# Substitutions in an antibody Fv against a Vibrio acyl-CoA synthetase

The target was an acyl-CoA synthetase from Vibrio.

Target sequence: MNALSLIVTGLALSSTLSYASSFKEATTHQRAQFVTDSVSSEAKAEDLANKFVAEMYEKDSLALSQKLPTRHRRADKRTFEITSTSVHYKTELRHGGVPAVQGVIDVKYTYTYRAKK

Starting Fv, with the heavy chain (HC) and light chain (LC) each numbered sequentially: VH: QVQLVQSGAEVKKPGSSVKVSCKASGGSFRNSVISWVRQAPGQGLEWMGGILVIYGIPNYAQKFQGRVTITADESTSTAYMELSSLRSEDTAVYYCARLRIPSFDEPPDPQRALDIWGQGTTVTVSS VL: QSALTQPASVSASPGQSITISCTGTSSDGGFIGPVSWYQQHPGKAPKLLIFDVINRASGVSHRFSGSKSGNTASLTISGLQAEDEADYYCSSRPNPIRTVFGTGTKVTVL

Predicted complex (target, then binder):
Amino acid sequence: MNALSLIVTGLALSSTLSYASSFKEATTHQRAQFVTDSVSSEAKAEDLANKFVAEMYEKDSLALSQKLPTRHRRADKRTFEITSTSVHYKTELRHGGVPAVQGVIDVKYTYTYRAKK
Amino acid sequence: QVQLVQSGAEVKKPGSSVKVSCKASGGSFRNSVISWVRQAPGQGLEWMGGILVIYGIPNYAQKFQGRVTITADESTSTAYMELSSLRSEDTAVYYCARLRIPSFDEPPDPQRALDIWGQGTTVTVSS
Amino acid sequence: QSALTQPASVSASPGQSITISCTGTSSDGGFIGPVSWYQQHPGKAPKLLIFDVINRASGVSHRFSGSKSGNTASLTISGLQAEDEADYYCSSRPNPIRTVFGTGTKVTVL
């Protein structure tokens, strides 16, 4: 009697039952900030920020989980989602009065994670 | 109430193009993704593409890449979908649908799904 | 093509309960993004029923409930009524712009 074939079938059913009894899922709301390279004008900073935002919104959940901070154990990387973004610009004067402009991109996002007990 | 009203039915010849409009009212057009979804007779729903209105960022299904163009005009609260090089298999009902994207200062909207649909636009491609 | 598989049809008598499955595939054995369910009556636009797996859209009867276990999401319709005869689609949203629909299920009320 080889139990290997029976074990494969039984394992699928056992996983379902264990899931029902041992944990809860929770949703978290997170914020992260990104800053562009310094450039000589707000128009150039805007181009960099727009490119970054477009690339972020084109990422699927798994790719997002690689770019956005994961702040919980057992985070489900398939559930990362951007909920909104905001862009503003900051300007500093460098040596000789030359402007240095950066785009500042704020990202709100969510994911689910599993908490034991 | 938020509504999406689409342009009327079209009959087109193979090789031509069609441009369908989707006018939003009663809500913030800017704070939306507008998707285009088609349905051939007797078939399921097929996502064609969408546009994140606030940034003007389109995204297209690979099947339609190169033939579809999705745009948005904030001044008229209207999205457009243009499909070129039409074939008989492009005969379908074309829907626009919206997903709400709240402003950064608003609370997150948990209902991030296609919650408002246009009435559909029938496009018939025949010789 | 869609990675979300549904049964082609399901039927039951009034008052019974039915469950429509939606199976996603990926290298990690699940869905990419949140799962939603849509109802479509013949000749009409789809209507959102369930978002984020379990949440009913505004005005949707408590007879509709959603769940997910492993690679399978499910829509359950309890107390089946004649007006529930429609097509049902699951979906996932891999990013905020993109939506993936399931193959669709025709529900027939006997």

Nothing was measured experimentally; all structures and binding effects were predicted by computation.

## HC S103N/F104L

Versus the starting design, which served as the first parent, the HC S103N/F104L candidate was predicted to be a far weaker binder. Both positions lay in CDR-H3. In the parent, HC S103 only grazed target S84, whereas HC F104 rested against a broad strand surface formed by target R31, S84, T85, S86, D106, V107 and K108. Its backbone also hydrogen-bonded to target K108.

The candidate could not be placed reliably on the target. Loss of the aromatic ring was the likelier cause, although this pair alone could not separate the two effects. Neither substitution was kept.

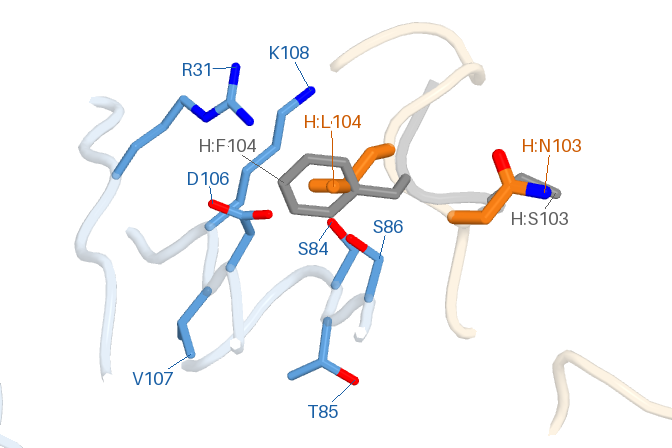
HC S103N/F104L is shown beside target R31, S84–S86 and D106–K108, with old side chains gray, new ones orange and target residues blue. Here and below, any dashes link polar atoms that lie close in one sampled model; only those that persist from model to model count as bonds in the text.

## HC I101L

Relative to the parent, HC I101L made the predicted interaction neither appreciably stronger nor weaker. Isoleucine at this CDR-H3 position made only glancing contact with target T83, and leucine did the same. The two side chains are equal in size and differ in where they branch, which apparently mattered little for so light a contact. The parent was retained.

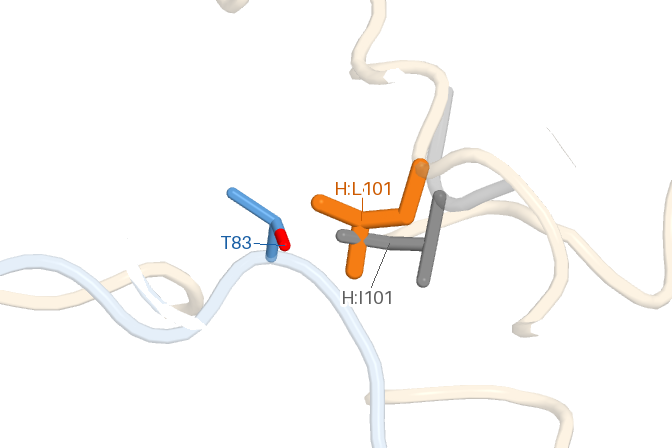
HC I101L is shown beside target T83.

## HC F104L

Introduced alone into the parent, HC F104L was a major setback for predicted binding. The extensive packing of phenylalanine across the target strands gave way to a complex with no dependable binding geometry, so HC S103N was not needed to produce such a loss. Leucine is hydrophobic but smaller and not flat, which suggested that this surface called for the breadth of a ring. Phenylalanine stayed.

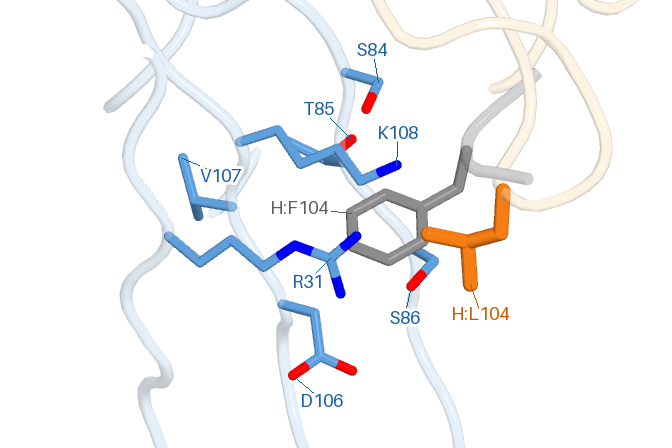
HC F104L is shown with target R31, S84–S86 and D106–K108.

## HC F104N/LC G30N

HC F104N/LC G30N was a large loss for modelled binding. It replaced the well-packed CDR-H3 ring with a small polar amide and added a side chain in CDR-L1, where LC G30 had brushed target R78. Again, no trustworthy bound arrangement emerged. The leucine result made removal of the ring a plausible explanation, while the effect of LC G30N remained unknown. Both substitutions were discarded.

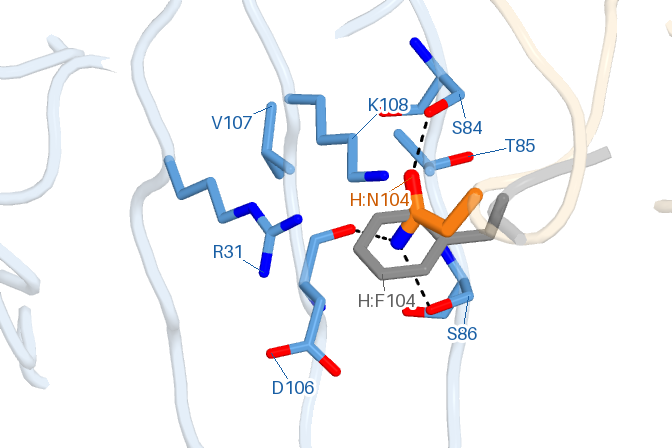
HC F104N is shown with target R31, S84–S86 and D106–K108.

## HC I101M

Given HC I101M, binding was expected to improve. Methionine preserved the faint contact that isoleucine had made with target T83 and also just reached target Y57. Its longer, unbranched side chain may have fitted more easily between the strand and the helix, though contacts this light did not fully explain the gain. The candidate became the new parent.

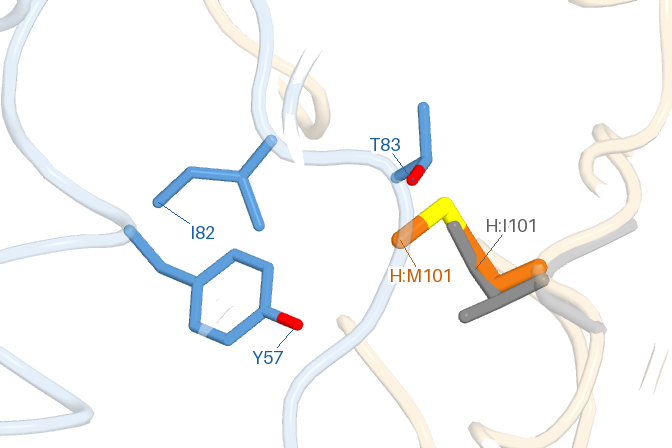
HC I101M is shown with target Y57, I82 and T83.

## LC G33I/N95F

Versus the new parent, the LC G33I/N95F candidate was predicted to be the weaker binder. In CDR-L1, LC G33 had formed a backbone-to-backbone hydrogen bond with target R78, which isoleucine merely grazed. In CDR-L3, LC N95 had hydrogen-bonded to the backbone of target E58, whereas phenylalanine lay against target E58, K59 and D60. A hydrogen bond from the LC P94 backbone to target S61 also disappeared.

Placing a nonpolar ring along charged residues probably did not repay the lost hydrogen bonds, but the cost could not be assigned to either substitution. Neither was carried forward.

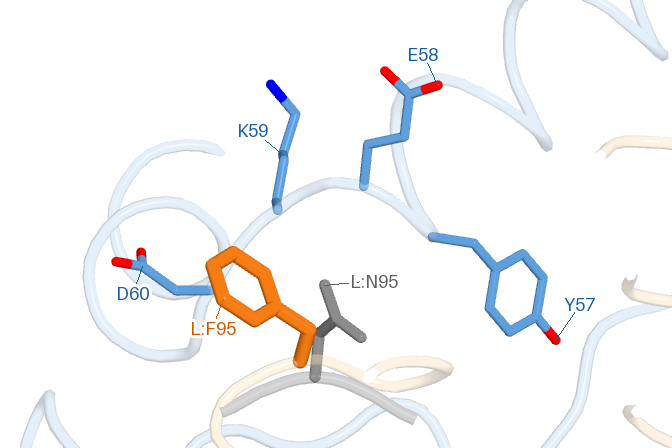
LC N95F is shown with target Y57, E58, K59 and D60.

## LC R93T

Relative to the parent, LC R93T made the computed interaction weaker. The CDR-L3 arginine had formed a salt bridge with target E81, while the short, uncharged threonine made no lasting contact. Hydrogen bonds from the backbones of LC G33 and LC P94 to target R78 and S61, respectively, were lost too.

Elsewhere, HC Y55 gained a hydrogen bond to the backbone of target T85 and packing with target V87, and LC P34 settled against target E81. These additions evidently did not compensate, and arginine was retained.

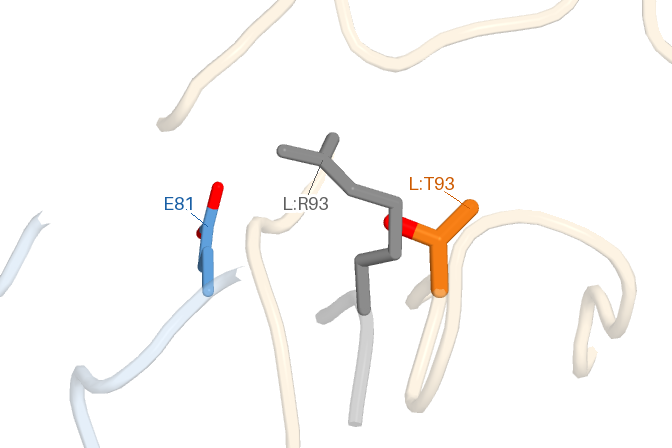
LC R93T is shown beside target E81.

## LC R93Y

Introduced into the same parent, LC R93Y was a setback for predicted binding. Tyrosine gave up the salt bridge to target E81 without finding a stable contact of its own, and the same LC G33 and LC P94 hydrogen bonds vanished. Because a small and a large neutral residue behaved alike, arginine's charge and reach probably mattered more than bulk, perhaps also holding the neighbouring loops against the target. The parent was unchanged.

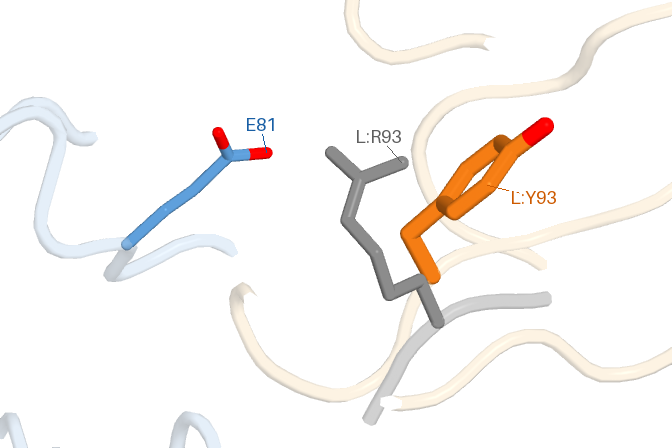
LC R93Y is shown beside target E81.

## LC N95S

LC N95S was a loss for modelled binding. The hydrogen bond from asparagine to the backbone of target E58 was replaced by marginal contacts with target Y57, E58 and K59. Serine can form hydrogen bonds but was probably too short to do so here. Together with the phenylalanine candidate, this suggested a preference for a polar group able to reach the target's main chain. Asparagine stayed.

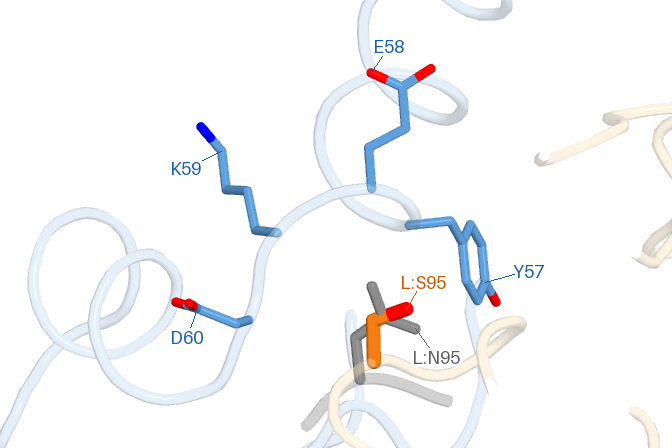
LC N95S is shown with target Y57, E58, K59 and D60.

## HC Y55F/LC P34R

Given HC Y55F/LC P34R, improved binding was expected. In CDR-H2, HC Y55 had packed against target V53 and Y57 and hydrogen-bonded to target T85. Phenylalanine, lacking the hydroxyl, lay against target V53, T85 and V87 instead. In CDR-L1, LC P34 had scarcely met target E81. Arginine packed against that glutamate, formed a salt bridge with it, and hydrogen-bonded to target S61 and the backbone of target T79 and F80.

LC I97 also gained contact with target Y57. In exchange, HC R112 lost its packing with target E81, and LC G33 and LC N95 lost their hydrogen bonds to target R78 and E58, respectively. A nonpolar ring among valines and a positive charge beside a glutamate were both plausible benefits, but neither was tested alone. Both passed into the new parent.

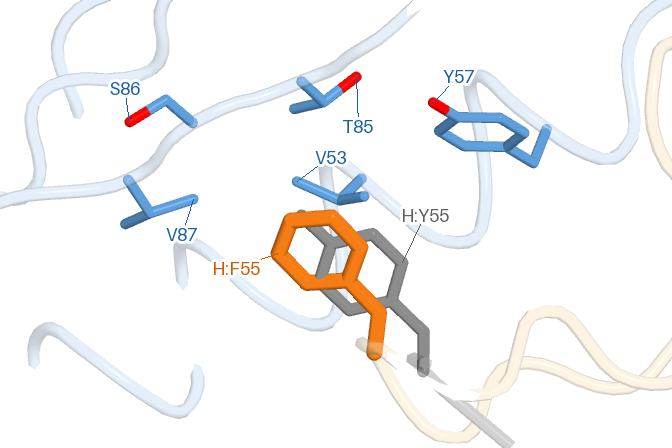
HC Y55F is shown with target V53, Y57, T85, S86 and V87.

## LC R98L

Versus that parent, the LC R98L candidate was predicted to be a much weaker binder. This CDR-L3 arginine had formed a salt bridge with target E58 on the helix, and leucine made no persistent contact. HC I57 and LC I97 also lost their packing against target Y57, as did LC P96 against target I82.

Recovery of HC R112 packing with target E81 and of the LC N95 hydrogen bond to target E58 was not enough. The spread of the losses suggested that the salt bridge helped to seat the surrounding hydrophobic contacts. Arginine was retained.

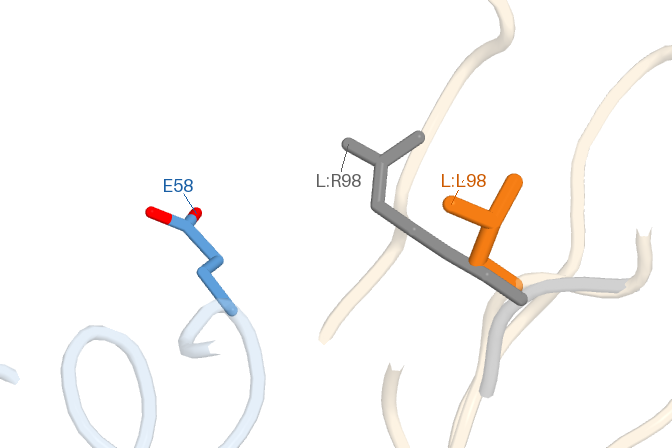
LC R98L is shown beside target E58.

## LC P96S

Relative to the parent, LC P96S made the predicted interaction stronger. Proline in CDR-L3 had rested against target Y57, E81 and I82. Serine kept the contact with target Y57 and added a hydrogen bond to the backbone of target I82. HC R112 regained packing with target E81, while LC R34 lost its own packing there and its hydrogen bonds to target S61 and F80.

Proline cannot donate a hydrogen bond, so serine may have satisfied a backbone group on the target strand that proline could only cover. This candidate became the parent.

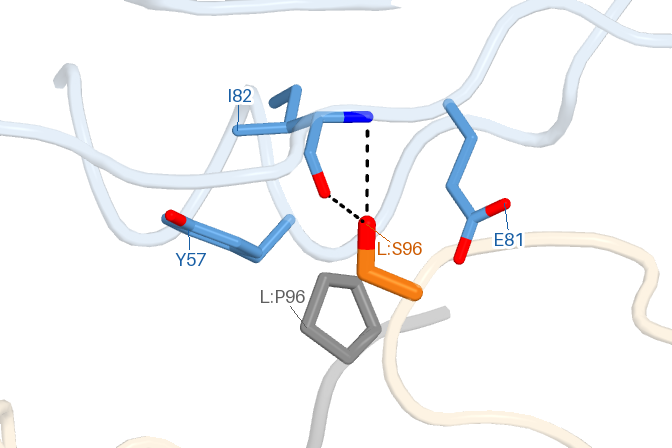
LC P96S is shown with target Y57, E81 and I82.

## HC M101F

Introduced into this parent, HC M101F was an essentially neutral change for computed binding. Methionine by now only skimmed target I82 and T83, whereas phenylalanine packed against target Y57, T83 and S84. The contacts did not explain why fuller packing brought no clear advantage. Methionine was kept.

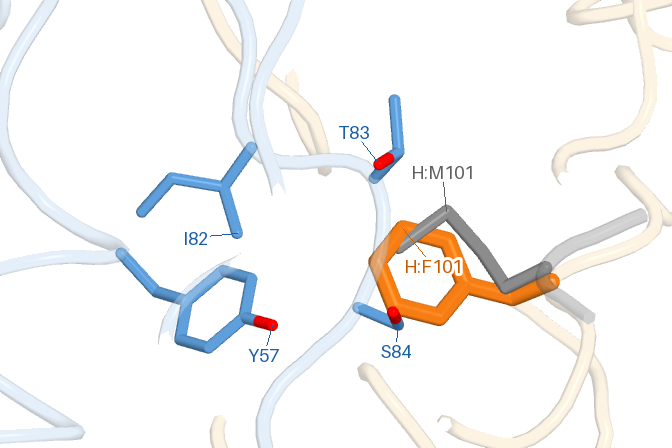
HC M101F is shown with target Y57, I82, T83 and S84.

## LC V53A

LC V53A was predicted to be roughly binding-neutral. Neither valine nor alanine at this CDR-L2 position made sustained contact with the target, so trimming the side chain presumably removed nothing the interface used. The substitution was not adopted.

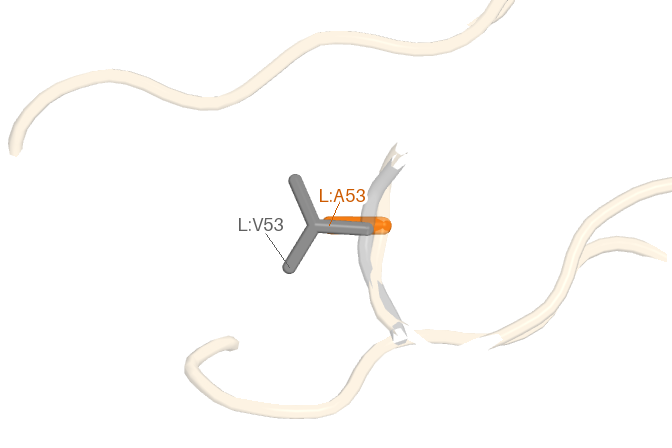
LC V53A is shown with no target residue near enough to be drawn.

## The final design and what the target favored

The best design carried HC Y55F/I101M and LC P34R/P96S. It was predicted to bind far better than the starting Fv, and its interface was modelled with confidence.

Final sequence: VH: QVQLVQSGAEVKKPGSSVKVSCKASGGSFRNSVISWVRQAPGQGLEWMGGILVIFGIPNYAQKFQGRVTITADESTSTAYMELSSLRSEDTAVYYCARLRMPSFDEPPDPQRALDIWGQGTTVTVSS VL: QSALTQPASVSASPGQSITISCTGTSSDGGFIGRVSWYQQHPGKAPKLLIFDVINRASGVSHRFSGSKSGNTASLTISGLQAEDEADYYCSSRPNSIRTVFGTGTKVTVL

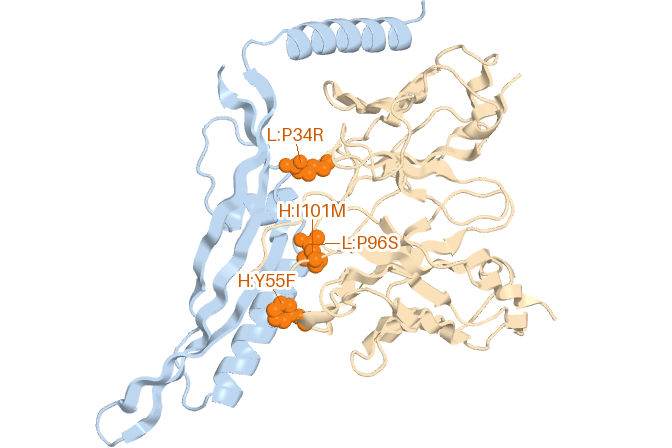
The whole final complex is shown with the target pale blue, the binder pale orange and the side chains that differ from the start as orange spheres.

The predictions favored an aromatic ring at HC 104, spread across the target strands around S84–S86 and D106–K108. A second hydrophobic patch, around target V53, A54 and Y57, was covered by HC L52, HC F55, HC I57 and LC I97. At HC 101, methionine was preferred to isoleucine, and phenylalanine served about as well as methionine.

The models also favored positive side chains opposite the target's glutamates: LC R98 at target E58, LC R93 and HC R112 at target E81, and the untested framework residue LC K68 at target E25. LC R34 was less certain, since it arrived with HC Y55F and was not among the main contacts of the final complex. Compact polar residues suited the target's backbone, with LC N95 finally bonding to target Y57 and K59, and LC S96 to target I82.

The predictions argued most strongly against leucine or asparagine at HC 104 and against losing the arginine at LC 98. They also disfavored neutral replacements for LC R93 and shortening LC N95 to serine. Extra packing alone was no assurance of better predicted binding; the favored designs kept the aromatic anchor and the salt bridges while forming hydrogen bonds to the target's main chain.